# Mutating a nanobody against methylated-DNA–protein-cysteine methyltransferase

The site on methylated-DNA–protein-cysteine methyltransferase posed a problem of mixed chemistry. A loop rich in proline, phenylalanine and isoleucine lay beside helices bearing serine, tyrosine, asparagine and lysine, so a binder had to cover a greasy surface while accommodating polar and charged neighbours.

Target sequence: MTLSIEVYKKLLKVQKGKVTTYGDLAKAVGLKNGQRVIGMIMKNNPFPVIIPCHRVVKFNGEIGGYAYGEKIKSNMLSKEGITIKDGKILDFDIKKHSF

Starting nanobody: QVQLVESGGGLVQAGGSLRLSCAASGRTLDDYVMGWYRQAPGKQRELVAAILGDEIIKYGDFVKGRFTISRGNAKNTVYLQMNSLSVEDTAVYYCAAFRWLEATGTADDPSAYKYWGQGTQVTVSS

Predicted starting complex, target first:
Amino acid sequence: MTLSIEVYKKLLKVQKGKVTTYGDLAKAVGLKNGQRVIGMIMKNNPFPVIIPCHRVVKFNGEIGGYAYGEKIKSNMLSKEGITIKDGKILDFDIKKHSF
Amino acid sequence: QVQLVESGGGLVQAGGSLRLSCAASGRTLDDYVMGWYRQAPGKQRELVAAILGDEIIKYGDFVKGRFTISRGNAKNTVYLQMNSLSVEDTAVYYCAAFRWLEATGTADDPSAYKYWGQGTQVTVSS
Repeated sequence: MTLSIEVYKKLLKVQKGKVTTYGDLAKAVGLKNGQRVIGMIMKNNPFPVIIPCHRVVKFNGEIGGYAYGEKIKSNMLSKEGITIKDGKILDFDIKKHSF
Repeated sequence: QVQLVESGGGLVQAGGSLRLSCAASGRTLDDYVMGWYRQAPGKQRELVAAILGDEIIKYGDFVKGRFTISRGNAKNTVYLQMNSLSVEDTAVYYCAAFRWLEATGTADDPSAYKYWGQGTQVTVSS
């Protein structure tokens, strides 16, 4: 099983209404300082939506980039019950998934 | 060099079943998305199913639970079990693959796929 598939399997556990961060995903698969590696894995996601890379955000609650643009990412998160204000997730600590 | 060879196509009556197989030669495709596309006359190719690893799967909307994609034990073979076939399923079915880390598109974008089989005809009669 490749590292990327391990990351995708962890990400599949992040349900609607929750988010994770690049750093938390890296820790979940045993990477130290692996945020950039996770970012590349998200960029190359061949199954958008099914593998919910739109639920991966920055450590400070900023939603960040997405393969189909930040506006689409924001809309997808909002439809999942996540309120975004000025590019940041409201109640971020409550919305974070625990691995 | 990867070659994909489809088999299992043919003539089947409506309501029937077929199982398509796609064998890869030349190398193992552990790090590839593999999938099935179909093309009916006068229509564009459309995704039937795609698989990454052993359980990350996307189906085309028209499948509606009737078809199942799976990988063989050696990871070089992909199957498409097609049940409850109707005349609308008549098409040429293509096996396709791309290495997902080097992709310029997603599993439902035919331009993402580097390797294609020659296709196998499925004909559903009433």

All structures and binding effects here were computed, not measured, and may be mistaken. Numbering runs sequentially along each chain and follows no antibody scheme.

At the start, all three binding loops converged on target Pro46 and Phe47. Val33 in CDR1 lay against both, while Leu52, Ile56 and Lys58 in CDR2 gathered around Phe47. From CDR3, Trp100 and Thr106 met Pro46, and Ala107 formed a backbone-to-backbone hydrogen bond with it. This design was the first running best, and each variant was built on the running best of the moment and compared with it.

## I51F and I57F

Together, I51F and I57F in CDR2 left predicted binding about the same. Both binder isoleucines had only grazed target Phe47, with Ile57 also near target Ile50, and the phenylalanines did likewise. The larger rings apparently found no extra surface to cover, and neither was kept.

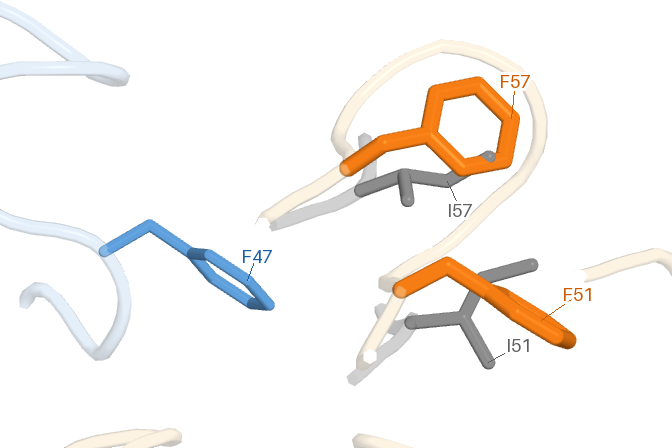
I51F and I57F are shown with target Phe47, with old side chains gray, new ones orange and the target blue. Throughout, dashed lines are the polar contacts of just the one model drawn; the description keeps to bonds found in a majority of the models.

## A103S

With A103S in CDR3, the nanobody was more likely to bind, by the model. Neither alanine nor serine made lasting contact with the target, so the contacts did not explain the gain. A hydroxyl might suit a loop exposed to water, but that is conjecture. This variant became the running best.

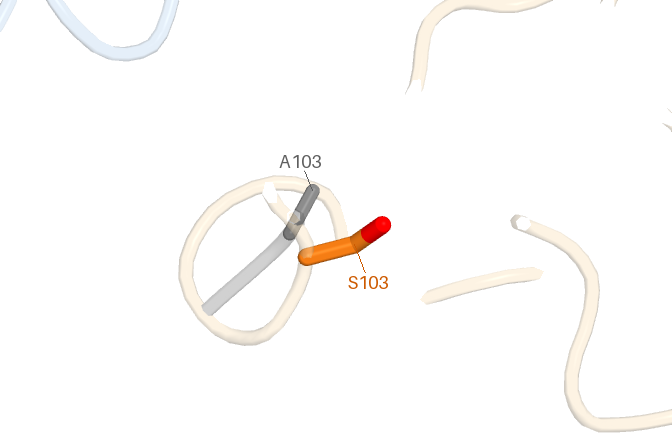
A103S is shown with no target residue near enough to draw.

## I51E and I57F

Pairing I51E with I57F made no appreciable difference to predicted binding. Both positions stayed at the fringe of target Phe47, while binder Ile56 traded contact with target Leu12 for Tyr8. Binder position 51 had now accepted a ring and a charge, suggesting that the interface asked little of it. The running best stood.

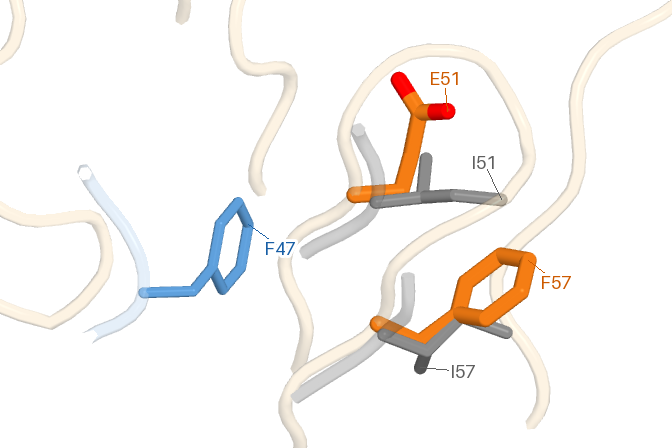
I51E and I57F appear beside target Phe47.

## A50I and L101P

A50I in CDR2 and L101P in CDR3 were jointly predicted to diminish binding. Binder Ala50 had rested against target Phe47, and Leu101 had brushed target Asn44, but the variant could not be placed reliably. Isoleucine might have crowded the phenyl ring, or proline might have restricted the loop's backbone. Both were dropped.

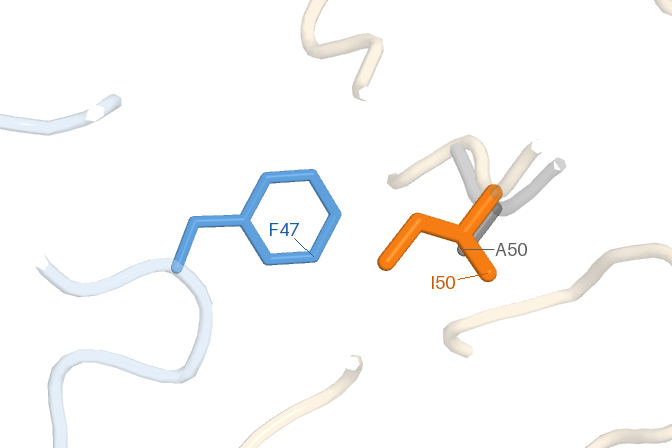
A50I is shown next to target Phe47.

## V33Q and G53L

The variant carrying V33Q and G53L was far less likely to bind, by the model, and was discarded. Binder Val33 had offered a compact nonpolar surface to target Pro46 and Phe47, while Gly53 in CDR2 just reached target Ile5. No dependable arrangement emerged afterward. A polar amide against the hydrophobic patch and new bulk in place of glycine were both plausible causes.

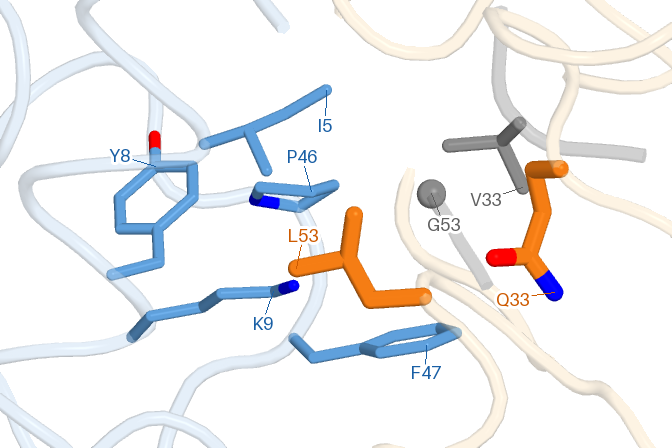
V33Q and G53L are drawn with target Ile5, Tyr8, Lys9, Pro46 and Phe47.

## V33Y and I57L

Combining V33Y with I57L was predicted to diminish binding sharply, and neither was retained. Binder Val33 had sat directly against target Pro46 and Phe47, whereas Ile57 only skirted target Phe47 and Ile50. The new complex was too uncertain to read. Tyrosine may have been too large for the valine's space, though this pair could not separate the two effects.

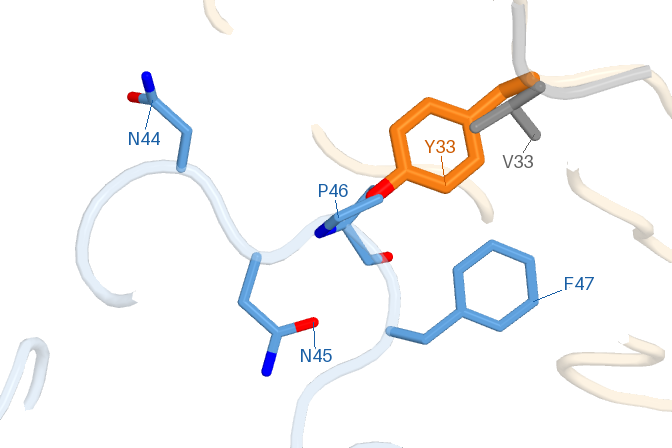
V33Y, with the variant overlaid on the earlier design's pose, is shown with target Asn44, Asn45, Pro46 and Phe47.

## V33M

On its own, V33M made the nanobody less likely to bind, by the model. The valine's contacts with target Pro46 and Phe47 gave way to an uncertain placement. Methionine is nonpolar too, but longer and more flexible, so this spot probably depended on compact shape as well as hydrophobicity. Valine stayed.

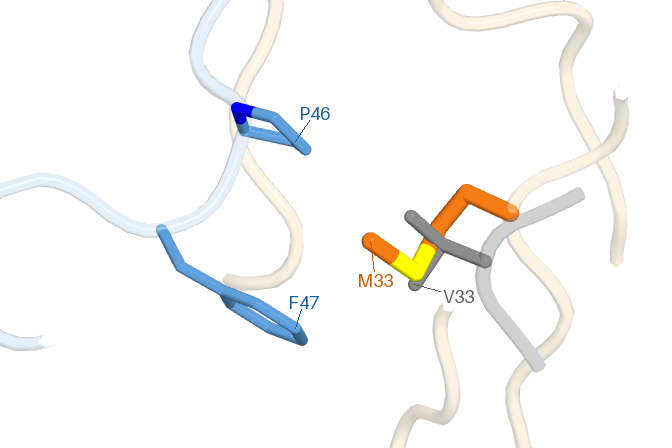
V33M appears with target Pro46 and Phe47.

## I51M and L101N

With I51M and L101N, the design was about as likely to bind as before, by the model. Binder Met51 remained marginal to target Phe47, and binder Asn101 touched target Asn44 as lightly as leucine had. Two neighbouring amides can hydrogen-bond, but no such bond appeared. Neither mutation was carried forward.

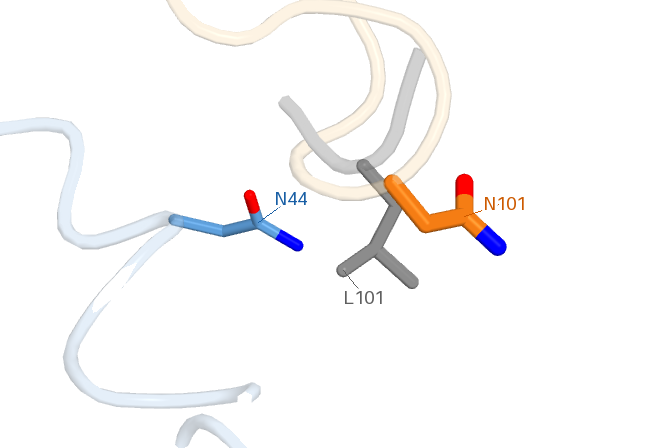
L101N is shown beside target Asn44.

## D31E and A50K

Introducing D31E in CDR1 alongside A50K was predicted to diminish binding. Binder Asp31 had no regular partner on the target, while Ala50 lay against target Phe47, and the variant found no convincing position. A long, charged lysine beside that ring seemed the likelier cause, although it was not tested alone. The running best was unchanged.

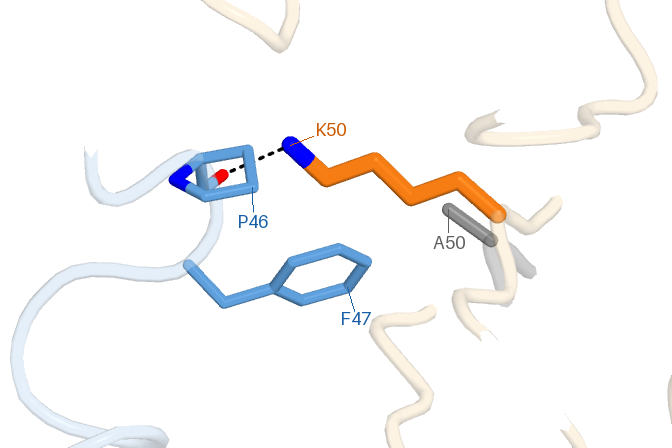
A50K is drawn with target Pro46 and Phe47.

## W100Y and L101I

The adjacent CDR3 mutations W100Y and L101I were predicted to boost binding. Binder Trp100 had lain against target Ser4, Tyr8 and Pro46. Tyrosine gave up Tyr8, kept the others and added a hydrogen bond to target Thr2. Where leucine had merely brushed target Asn44, Ile101 made a backbone hydrogen bond to it, and binder Thr104 settled against target Lys43.

Isoleucine's side chain cannot hydrogen-bond, but its branching near the backbone may have favored a loop shape that could. The pair seemed to suit the site's polar rim, though neither mutation could be credited alone. Both entered the running best.

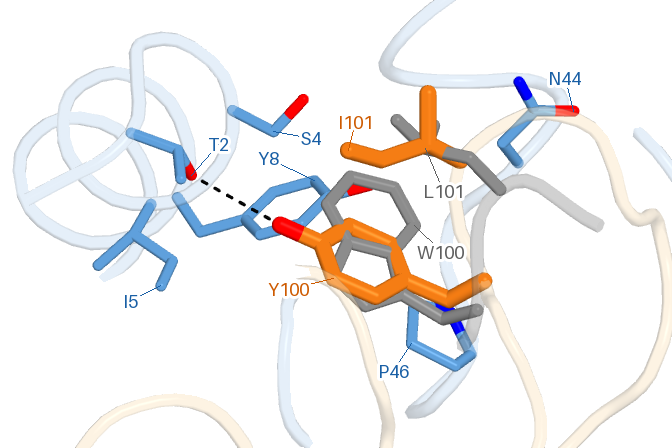
W100Y and L101I are shown among target Thr2, Ser4, Ile5, Tyr8, Asn44 and Pro46.

## D31N and E102S

After D31N and E102S, the nanobody was more likely to bind, by the model. Neither acidic residue had held a persistent contact, whereas binder Asn31 now just reached target Thr2, and Ser102 in CDR3 grazed target Asn44. Such light contacts explained little, although neutral groups may have been easier to bring near the surface than strongly hydrated carboxylates. Both were carried forward.

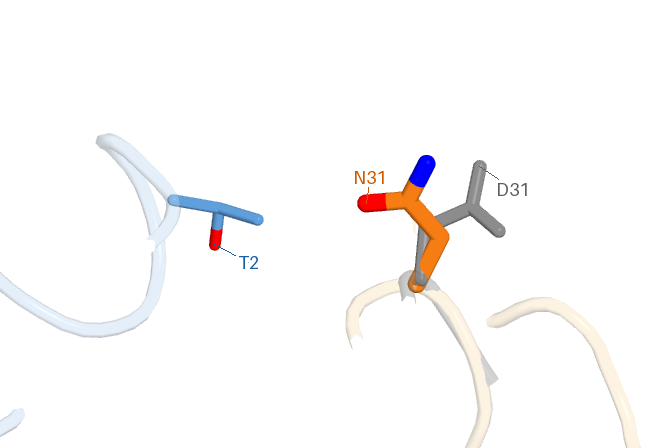
D31N appears beside target Thr2.

## Y100W and I101N

Y100W together with I101N was predicted to diminish binding greatly. Tryptophan still met target Ser4 and Pro46, but the hydrogen bond to Thr2 disappeared. Binder Asn101 lost the backbone bond to target Asn44, and binder Leu52 came away from Pro46. Asparagine had been tolerated before those bonds formed, so the cost probably lay in undoing the Tyr100–Ile101 arrangement, which the running best retained.

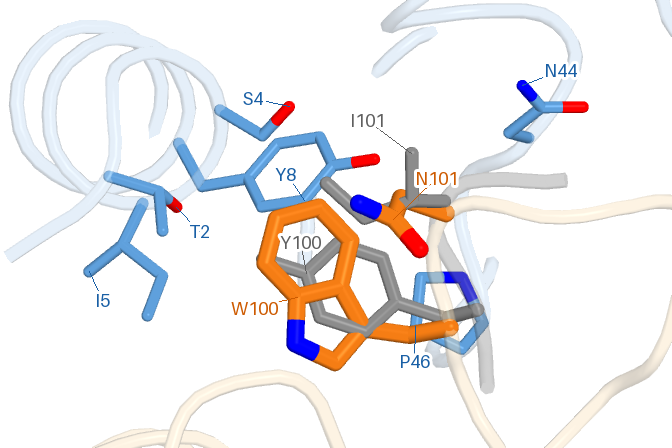
Y100W and I101N are drawn with target Thr2, Ser4, Ile5, Tyr8, Asn44 and Pro46.

## I57L

By the model, I57L alone left the nanobody far less likely to bind, and it was rejected. Binder Ile57 had only skimmed target Phe47 and Ile50, yet with its isomer no trustworthy complex emerged. The contacts did not explain this, especially since variants with phenylalanine here had been tolerated. It also meant that the earlier loss with V33Y and I57L could not be pinned on tyrosine.

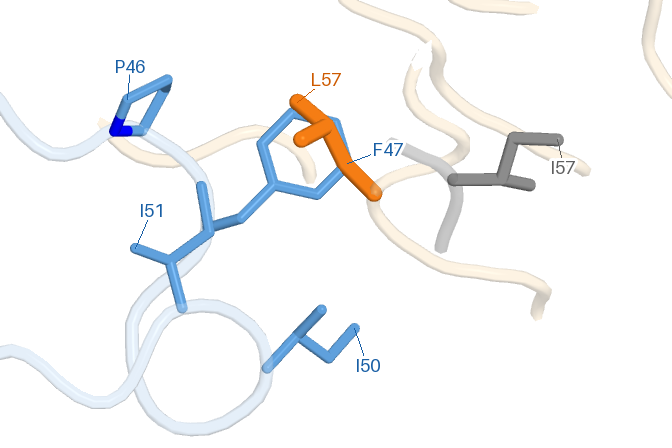
I57L, with the variant overlaid on the earlier design's pose, is shown with target Pro46, Phe47, Ile50 and Ile51.

## G105A

Predicted binding was essentially unchanged by G105A in CDR3. Alanine, like glycine, made only glancing contact with target Asn45 and Pro46. The loop seemed to have room for a methyl group without gaining from it, and glycine remained.

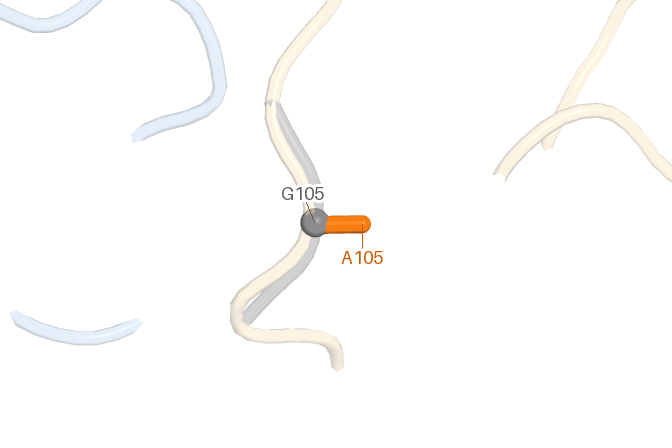
G105A is shown with no target residue close enough to include.

## E55K and Y100F

E55K in CDR2, combined with Y100F, left the design about equally likely to bind, by the model. Binder Glu55 had formed a salt bridge with target Lys9, and its replacement held no stable contact. Phe100, lacking the hydroxyl, lost the bond to target Thr2 but kept Ser4 and Pro46 and picked up Tyr8. Either those polar links were worth little, or the added aromatic contact offset their loss. The pair was not adopted.

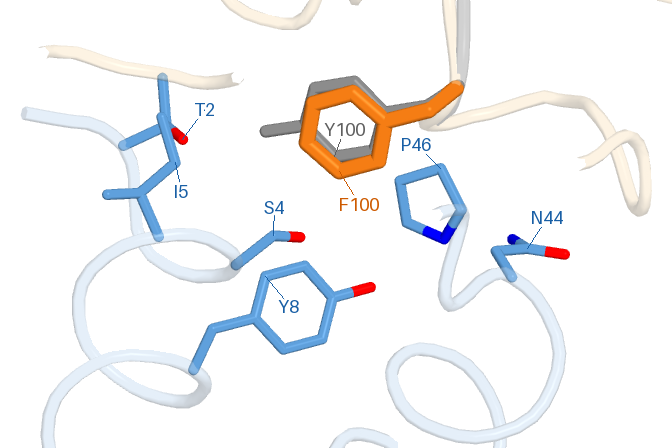
Y100F appears among target Thr2, Ser4, Ile5, Tyr8, Asn44 and Pro46.

## S103T

S103T was predicted neither to boost nor to diminish binding. By now binder Ser103 lightly touched target Asn44, and threonine did the same. It preserved the hydroxyl and its extra methyl found no new partner, so serine stayed.

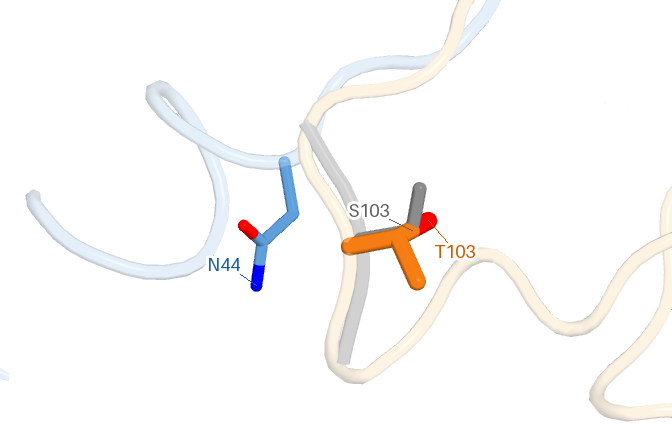
S103T is drawn beside target Asn44.

## A50V and S103H

The variant with A50V and S103H was less likely to bind, by the model, and was set aside. Binder Val50 still lay against target Phe47, and His103 turned a faint contact with target Asn44 into a hydrogen bond, so the contacts alone did not explain the decline. Crowding at binder position 50 would fit the isoleucine and lysine variants too, but a cost from histidine could not be excluded.

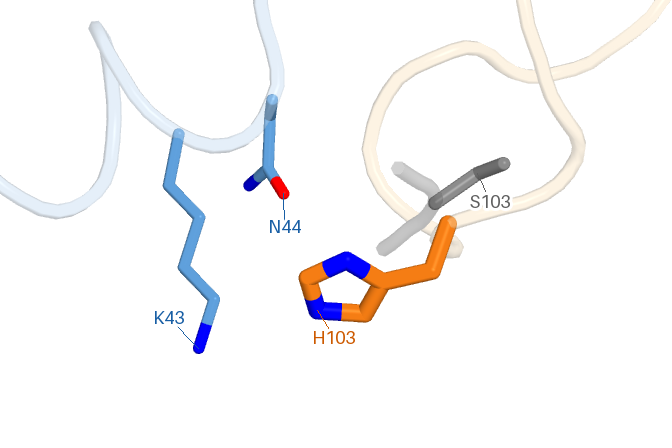
S103H is shown with target Lys43 and Asn44.

## T104W

The CDR3 mutation T104W was predicted to diminish binding. Tryptophan leaned on target Lys43 as threonine had, and binder Asp54 even gained a salt bridge with target Lys9. These contacts offered no reason for the loss, although the bulky indole may have been awkward for the loop to accommodate. Threonine was kept.

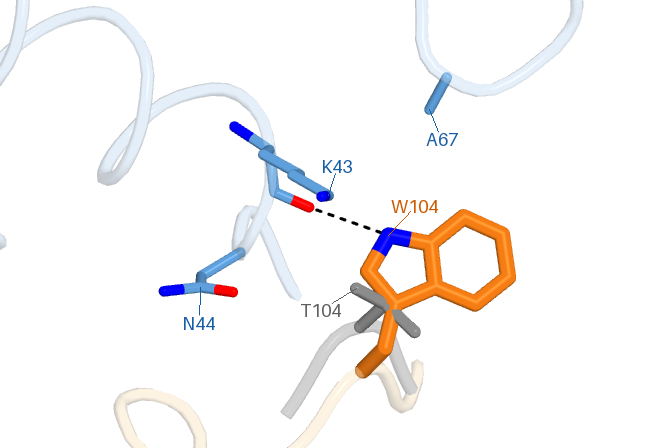
T104W appears with target Lys43, Asn44 and Ala67.

## The design with D31N, W100Y, L101I, E102S and A103S

The best design overall carried D31N, W100Y, L101I, E102S and A103S. It was far more likely to bind than the starting nanobody, by the model, and its interface was predicted with moderate confidence.

Final nanobody: QVQLVESGGGLVQAGGSLRLSCAASGRTLDNYVMGWYRQAPGKQRELVAAILGDEIIKYGDFVKGRFTISRGNAKNTVYLQMNSLSVEDTAVYYCAAFRYISSTGTADDPSAYKYWGQGTQVTVSS

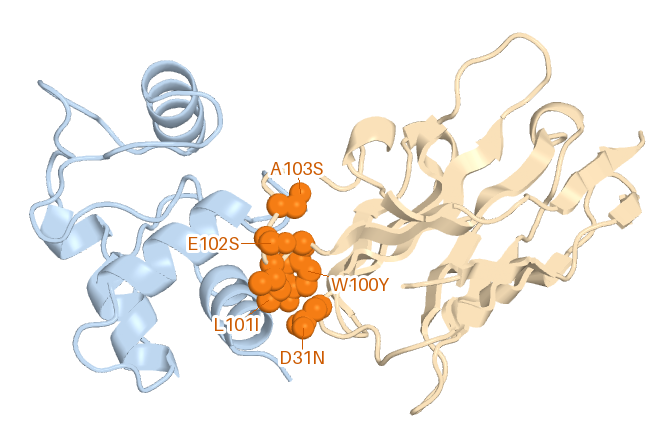
The whole final complex is shown with the target pale blue, the binder pale orange and side chains that differ from the start as orange spheres.

## What this target wants from a binder

The predictions favored a close, largely nonpolar fit around target Pro46 and Phe47, supplied by binder Val33, Ala50, Leu52, Ile56, Lys58, Phe98 and Thr106, together with the backbone hydrogen bond from Ala107. Compact valine at 33 and small alanine at 50 fared best. Every variant that enlarged either lost predicted binding, though only V33M isolated the effect.

Along the polar rim, the predictions favored an aromatic ring at binder position 100, with Tyr100 and Ile101 together providing hydrogen bonds to target Thr2 and Asn44. They also favored modestly sized, neutral polar side chains on the binder: Asn31, Ser102, Ser103 and, against target Lys43, Thr104. Binder position 51 was permissive, and the Glu55 salt bridge was dispensable, at least alongside Y100F.

The changes to avoid, by the model, were added bulk at binder positions 33 and 50, leucine at 57, tryptophan at 104, and replacing Tyr100 and Ile101 together. An extra hydrogen bond or salt bridge was no guarantee of better predicted binding.